# Mutating a minibinder against an EthD domain-containing protein

Target, an EthD domain-containing protein: MPKVLVLYKTPKSAEAFDKHYMTIHVPLAKKIPGLKSYDISRGPVNGPAGPTNIHLVATLVFDSMPALQAGMGSAEGKAAAGDLPNFADGGVDLYIFDTQDV

Starting binder: DPNQRYSVVVQIIIRSPRGDVQIVISFFGLTREEAERLRDEIRRDLRRFARRAPRRGAEVEFRILLSPRLTSEEYARVFEAFMDRIRELQ

Computed backbone of the complex, before any changes:
């Protein structure tokens, strides 16, 4: 099932980021058509060398690449993407890829 | 204008026998100096990466946009154009 992986880098204010993300961004993203699941990291995002520069990881899952493209390209997908400049002041990276079971 | 803020938005498309990956890297609210430095560093790194990719059976295409201030509507249009590009490659 293809995925959009979103890595939000450390914002200027974690409190301001979290408030906007949970109260404004999440409701926008939940409206994306074809979205099968949507989860976010809980707590610090660490690597083998300790804390990273990643504040929050979001994972969005779709049934197929065409479904992902239709959802992300929809009015709702554009509204969610357009919200990013409003709160992602540490920067944000999106990865879009398909998956297979192993 | 020293108060003008800039965004850097990067699209990377990696095609390989194992599948395709799109990466969109976005930075907002940068000073002009920060944005230009970041763009130059990313361009240099991506040119090196793209040059090496065929050794691993991969093809790399990238675009870098440096823009004064992106509103929600402007960023959404940039994102839409990037998603359209992927559709054209499939």
């Amino acid at each position: 099932m293809p995925k959009v992986l979103v890595l939000y880098k450390t914002p200027k204010s974690a409190e301001a980021f979290d408030k906007h993300y949970m109260t404004i961004h999440v409701p926008l993203a939940k409206k994306i058509p074809g979205l099968k699941s949507y989860d976010i990291s809980r707590g610090p995002v660490n690597g083998p060398a300790g804390p990273t520069n990643i504040h929050l990881v979001a994972t969005l899952v779709f049934d197929s690449m065409p479904a992902l493209q239709a959802g992300m390209g929809s009015a709702e997908g554009k509204a969610a993407a357009g919200d990013l400049p409003n709160f992602a002041d540490g920067g944000v990276d999106l990865y879009i890829f398909d998956t297979q079971d192993v | 204008d020293p108060n003008q803020r800039y965004s850097v938005v990067v699209q990377i498309i990696i095609r390989s026998p194992r599948g395709d990956v799109q990466i969109v890297i976005s930075f907002f609210g940068l000073t002009r100096e920060e944005a230009e430095r970041l763009r130059d560093e990313i361009r240099r790194d991506l040119r090196r990466f793209a040059r090496r990719a065929p050794r691993r059976g991969a093809e790399v295409e990238f675009r870098i946009l440096l823009s004064p201030r992106l509103t929600s509507e402007e960023y959404a249009r940039v994102f839409e154009a990037f998603m359209d590009r992927i559709r054209e490659l499939q």

All structures and effects on binding were predicted by a model rather than measured.

## Step 1: F28->P

The binder variant F28->P had far lower predicted affinity than the starting baseline and was dropped. In the binder's second strand, F28 had rested against target L84, P85 and A88. Proline lacks both the aromatic ring and the backbone NH used in strand pairing, so either loss may have mattered, but the variant could not be placed reliably on the target.

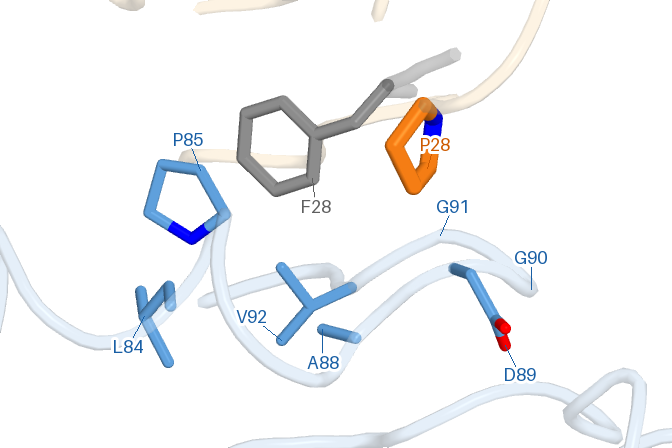
Binder F28->P overlaid on the earlier pose near target L84, P85 and A88, with the old side chain gray, the new one orange and target residues blue. In every panel, a dashed line is a polar contact in that particular model; a bond that most other predictions lack is treated as absent in the text.

## Step 2: D20->E

For D20->E, the predicted consequence was much weaker binding, so the baseline stood. Either acid at this second-strand position only grazed target I96 and F97, while binder F28 gained contact with target V92. These contacts did not explain why one extra methylene cost so much.

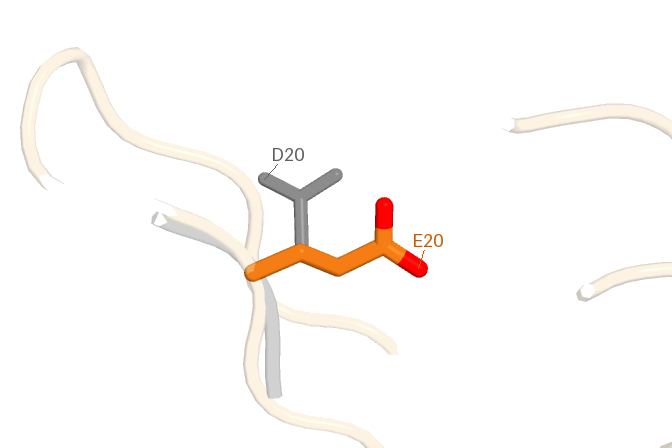
Binder D20->E, with no target residue near enough to draw.

## Step 3: V24->F

V24->F on the binder sent predicted binding up, and the variant became the baseline. Both residues joined the second strand to target L94 through a backbone hydrogen bond. Phenylalanine offers more nonpolar surface, but no new contact appeared to account for the gain.

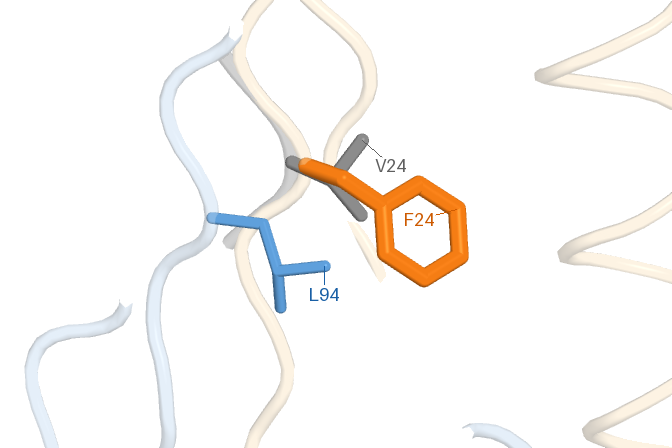
Binder V24->F beside target L94.

## Step 4: I25->Q

The computed effect of I25->Q was favorable for binding, and it was carried forward. Isoleucine in the second strand had lain against target D93, presenting hydrocarbon to a charged residue. Glutamine kept that contact and added a hydrogen bond, which suggested that its amide was a better neighbor for the carboxylate.

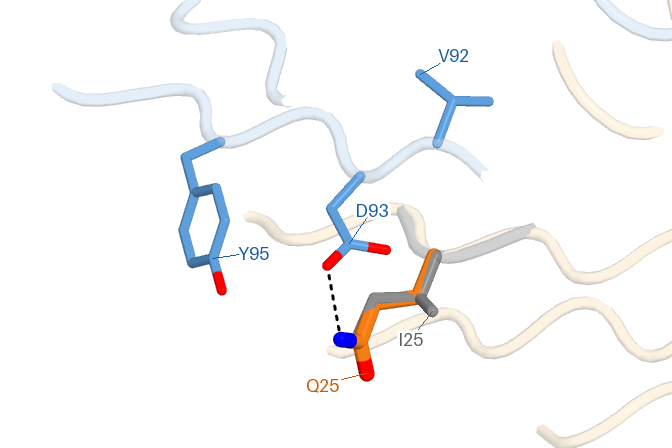
Binder I25->Q with target V92, D93 and Y95.

## Step 5: S7->D, Q22->Y and P54->A

With S7->D, Q22->Y and P54->A, predicted binding improved, and all three entered the baseline. Binder positions 7, in the first strand, and 54, in the first helix, had no lasting target contact before or after. In the second strand, Y22 preserved glutamine's packing and backbone hydrogen bond with target I96 and also reached target M65. Binder F28 additionally met target V92. A ring against two nonpolar side chains was a plausible benefit, but no mutation was tested alone.

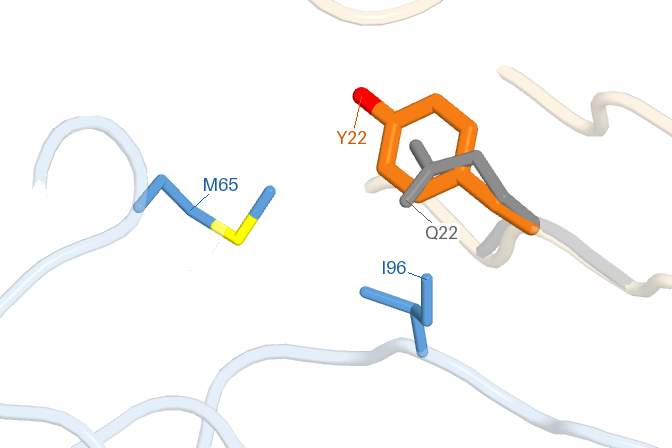
Binder Q22->Y with target M65 and I96.

## Step 6: Y22->K, Q25->H and F28->Y

The modelled interaction of the Y22->K, Q25->H and F28->Y variant lost strength against the baseline, which was retained. Along the binder's second strand, K22 held target I96 but lost M65, H25 kept a hydrogen bond to target D93 and added contact with Y95, and Y28 exchanged target L84 for G91. Binder F24 also settled against target L94. Losing the ring at position 22 may have hurt, but the three effects could not be separated.

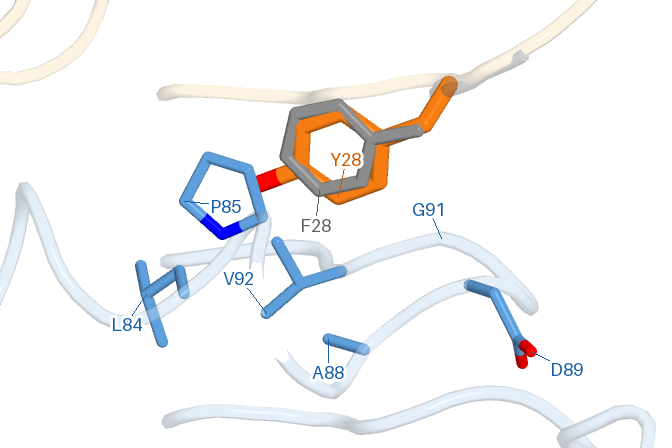
Binder F28->Y near target L84, P85, A88, G91 and V92.

## Step 7: Q25->K, M83->E and R87->E

The variant carrying Q25->K, M83->E and R87->E roughly matched the baseline in predicted affinity and was not kept. Binder K25 replaced the hydrogen bond to target D93 with a salt bridge, but approached the like charge of target K9. In the second helix, E83 gave up methionine's close fit against target Q69, M72, G73 and I96, while position 87 still only brushed Q69. Binder Y22 and A76 lost target M65 and K78, respectively. Gains and losses may have cancelled, or each may have been small.

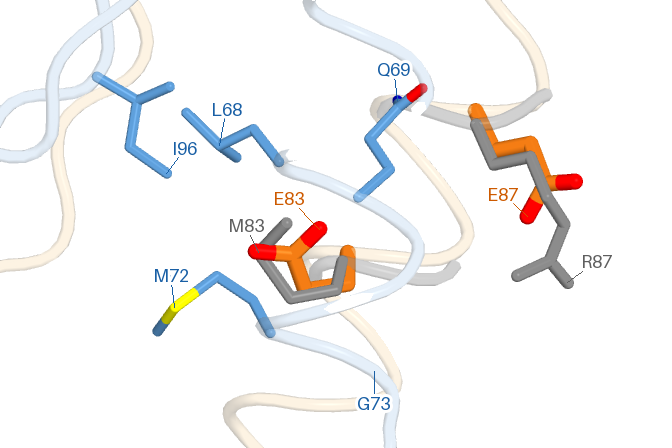
Binder M83->E and R87->E near target Q69, M72, G73 and I96.

## Step 8: Q25->Y

For Q25->Y, the prediction was that binding held, and glutamine stayed. Tyrosine lay against target D93 and Y95, hydrogen bonding to the latter instead of the former. Binder F24 gained packing with target L94 as binder F79 lost it, and binder F28 lost target V92. A hydrogen bond from position 25 to either neighbor seemed to serve comparably.

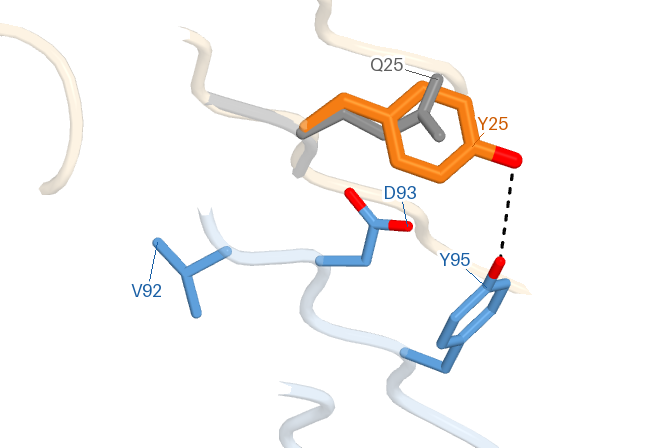
Binder Q25->Y with target V92, D93 and Y95.

## Step 9: Q90->N

Q90->N on the binder left predicted binding about flat and the baseline unchanged. Glutamine in the terminal loop had leaned on target Q69, which the shorter asparagine hardly reached. That contact probably contributed little.

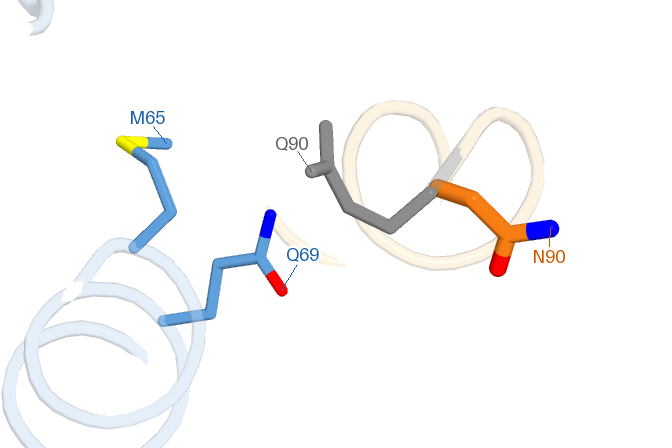
Binder Q90->N near target M65 and Q69.

## Step 10: D20->M

The computed effect of D20->M was neutral for binding, and it was set aside. Methionine, like aspartate, only skimmed target I96 and F97, while binder Q90 picked up target M65. Position 20 apparently needed neither a charge nor a short side chain, which left the glutamate result unexplained.

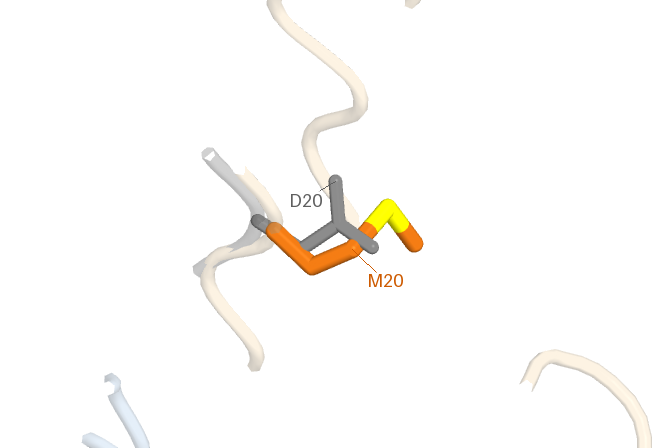
Binder D20->M, with no target residue within drawing range.

## Step 11: S26->R, R69->F and Y75->E

With S26->R, R69->F and Y75->E, predicted binding weakened, so the baseline remained. Binder R26 kept the strand's backbone hydrogen bond to target V92 and added packing there, while binder loop position 69 lost its faint touch on target P85. In the second helix, Y75 had covered target A81, L84 and P85, whereas glutamate met G82 and P85.

Nearby, binder F28 traded target V92 for D89 and G91, binder S72 lost its hydrogen bond to target N86, and packing against target L94 passed from binder F79 to F24. Replacing a ring with a charge on a nonpolar patch was a likely cost, though Y75->E was never isolated.

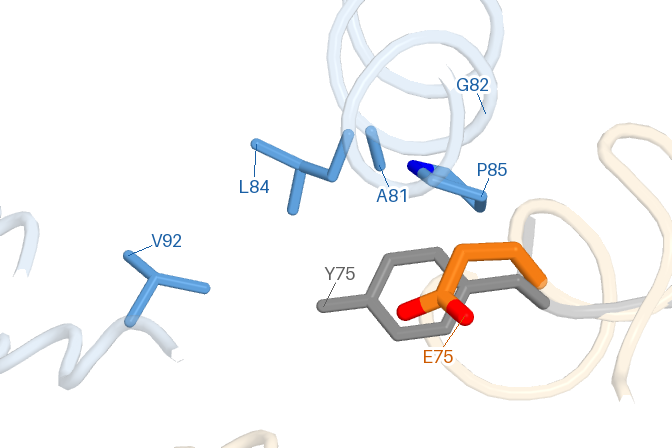
Binder Y75->E near target A81, G82, L84 and P85.

## Step 12: F27->Y

The modelled interaction of the F27->Y variant kept about the strength of the baseline, and F27 was retained. Neither ring at this second-strand position engaged the target consistently, so the added hydroxyl presumably found no useful partner there.

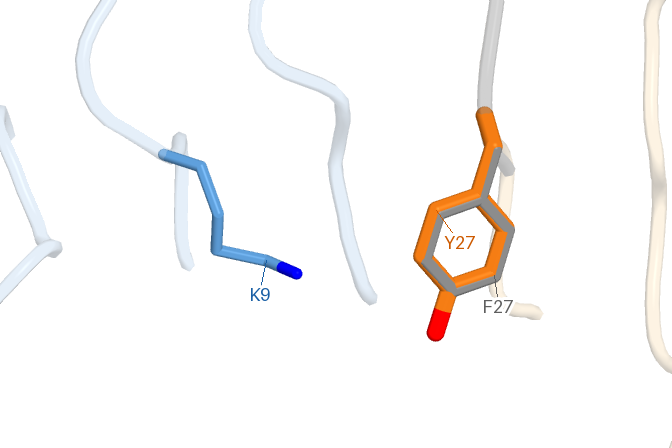
Binder F27->Y with target K9.

## Step 13: V21->M, F28->Y and I86->T

The variant with V21->M, F28->Y and I86->T had about the baseline's predicted affinity and was not adopted. In the binder's second strand, M21 rested on target F97, which valine had only grazed, and Y28 again swapped target L84 for G91. In the second helix, T86 replaced isoleucine's packing against target Q69 with hydrogen bonds. Tyrosine at 28 was thus tolerated in this company, hinting that it was not the sole cause of the decline in step 6.

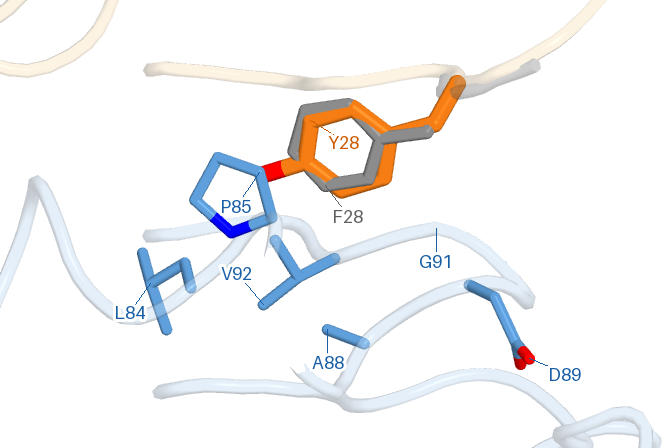
Binder F28->Y beside target L84, P85, A88, G91 and V92.

## Step 14: Y22->I, I23->D and F79->R

For Y22->I, I23->D and F79->R, the predicted consequence was far worse binding, and all were discarded. Binder I22 kept target I96 but lost M65. Binder D23 retained contact with target Y95 and added a hydrogen bond, but brought negative charge close to target D93. In the second helix, R79 still met target A81 and L94 but lost M72. The hydrogen bonds from binder Q25 to target D93 and binder S72 to target N86 also vanished. Repulsion between acids and a charge in nonpolar surroundings were both plausible causes, in unknown proportions.

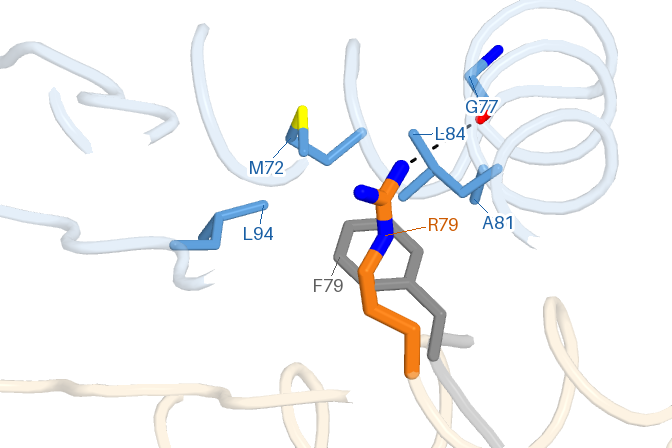
Binder F79->R among target M72, G77, A81, L84 and L94.

## Step 15: F24->T

F24->T on the binder left predicted binding level with the baseline, which kept F24. Threonine preserved the backbone hydrogen bond to target L94 and nestled against that residue, while binder F79 lost touch with it. Because threonine is close to valine in size, bulk alone seemed unlikely to explain step 3.

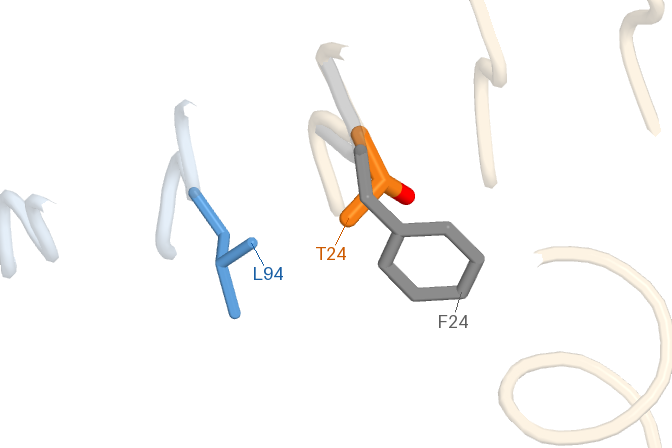
Binder F24->T beside target L94.

## Step 16: M83->L

The computed effect of M83->L was neutral for binding, and methionine stayed. Of target Q69, M72, G73 and I96, the branched leucine retained only M72. Binder R87 gained a hydrogen bond to target Q69, while binder Y22 lost target M65 and binder S72 lost its bond to target N86. Either the new bond compensated or the lost contacts mattered little.

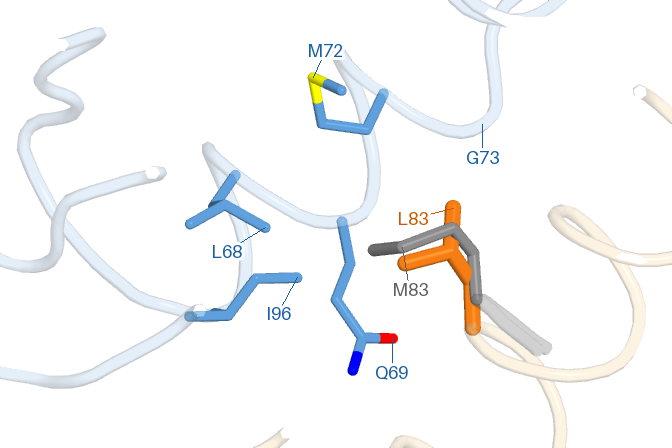
Binder M83->L near target Q69, M72, G73 and I96.

## Step 17: M83->F

With M83->F, predicted binding held steady, leaving the baseline in place. Phenylalanine covered target Q69, M72, G73 and I96 as methionine had. Binder Y22 gained a hydrogen bond to target Q69, and binder F28 lost target L84 and V92. The site appeared to have room for a ring without rewarding it.

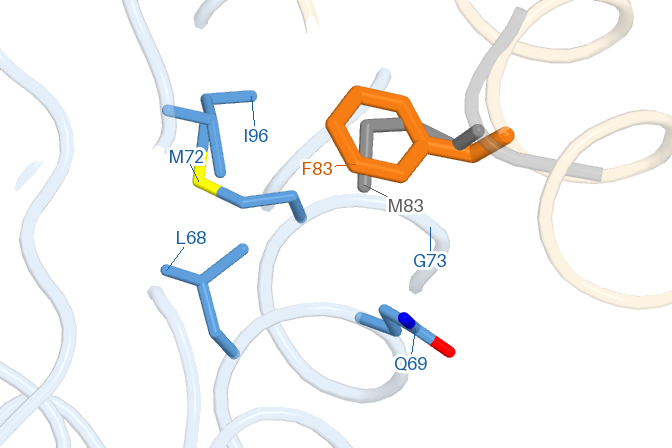
Binder M83->F near target Q69, M72, G73 and I96.

## The best design

The step 5 variant ranked best, with far better predicted binding than the start and a confidently modelled interface. It carried S7->D, Q22->Y, V24->F, I25->Q and P54->A.

Final binder: DPNQRYDVVVQIIIRSPRGDVYIFQSFFGLTREEAERLRDEIRRDLRRFARRAARRGAEVEFRILLSPRLTSEEYARVFEAFMDRIRELQ

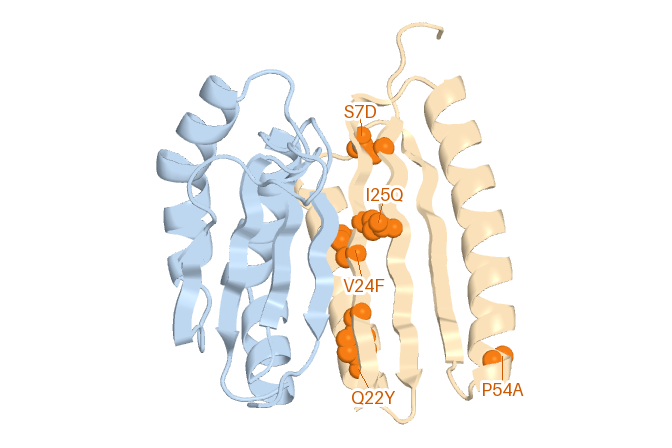
The whole final complex, with the target pale blue, the binder pale orange and side chains that differ from the start as orange spheres.

## What this target wants from a binder

The predictions favored a strand paired with the target's own, with backbone hydrogen bonds from binder positions 22, 24 and 26 to target I96, L94 and V92. Phenylalanine outranked valine at 24, and threonine did about as well. At 25, facing target D93, the preference was for a hydrogen-bonding side chain such as glutamine or tyrosine. An aromatic ring suited 28, against target P85 and A88, and possibly 22, although that evidence came only from combined mutations.

On the binder's second helix, the favored design laid Y75 and F79 across nonpolar target M72, A81, L84, P85 and L94. At the edges, binder S72 hydrogen bonded to target G82 and N86, and binder E80 formed a salt bridge with target K78. Binder positions 27, 83 and 90 tolerated the changes tried.

The predictions argued against proline at binder position 28 and, for unclear reasons, glutamate at 20. Less directly, they disfavored an acid at 23 near target D93, and charged replacements for the binder's rings at 22, 75 and 79.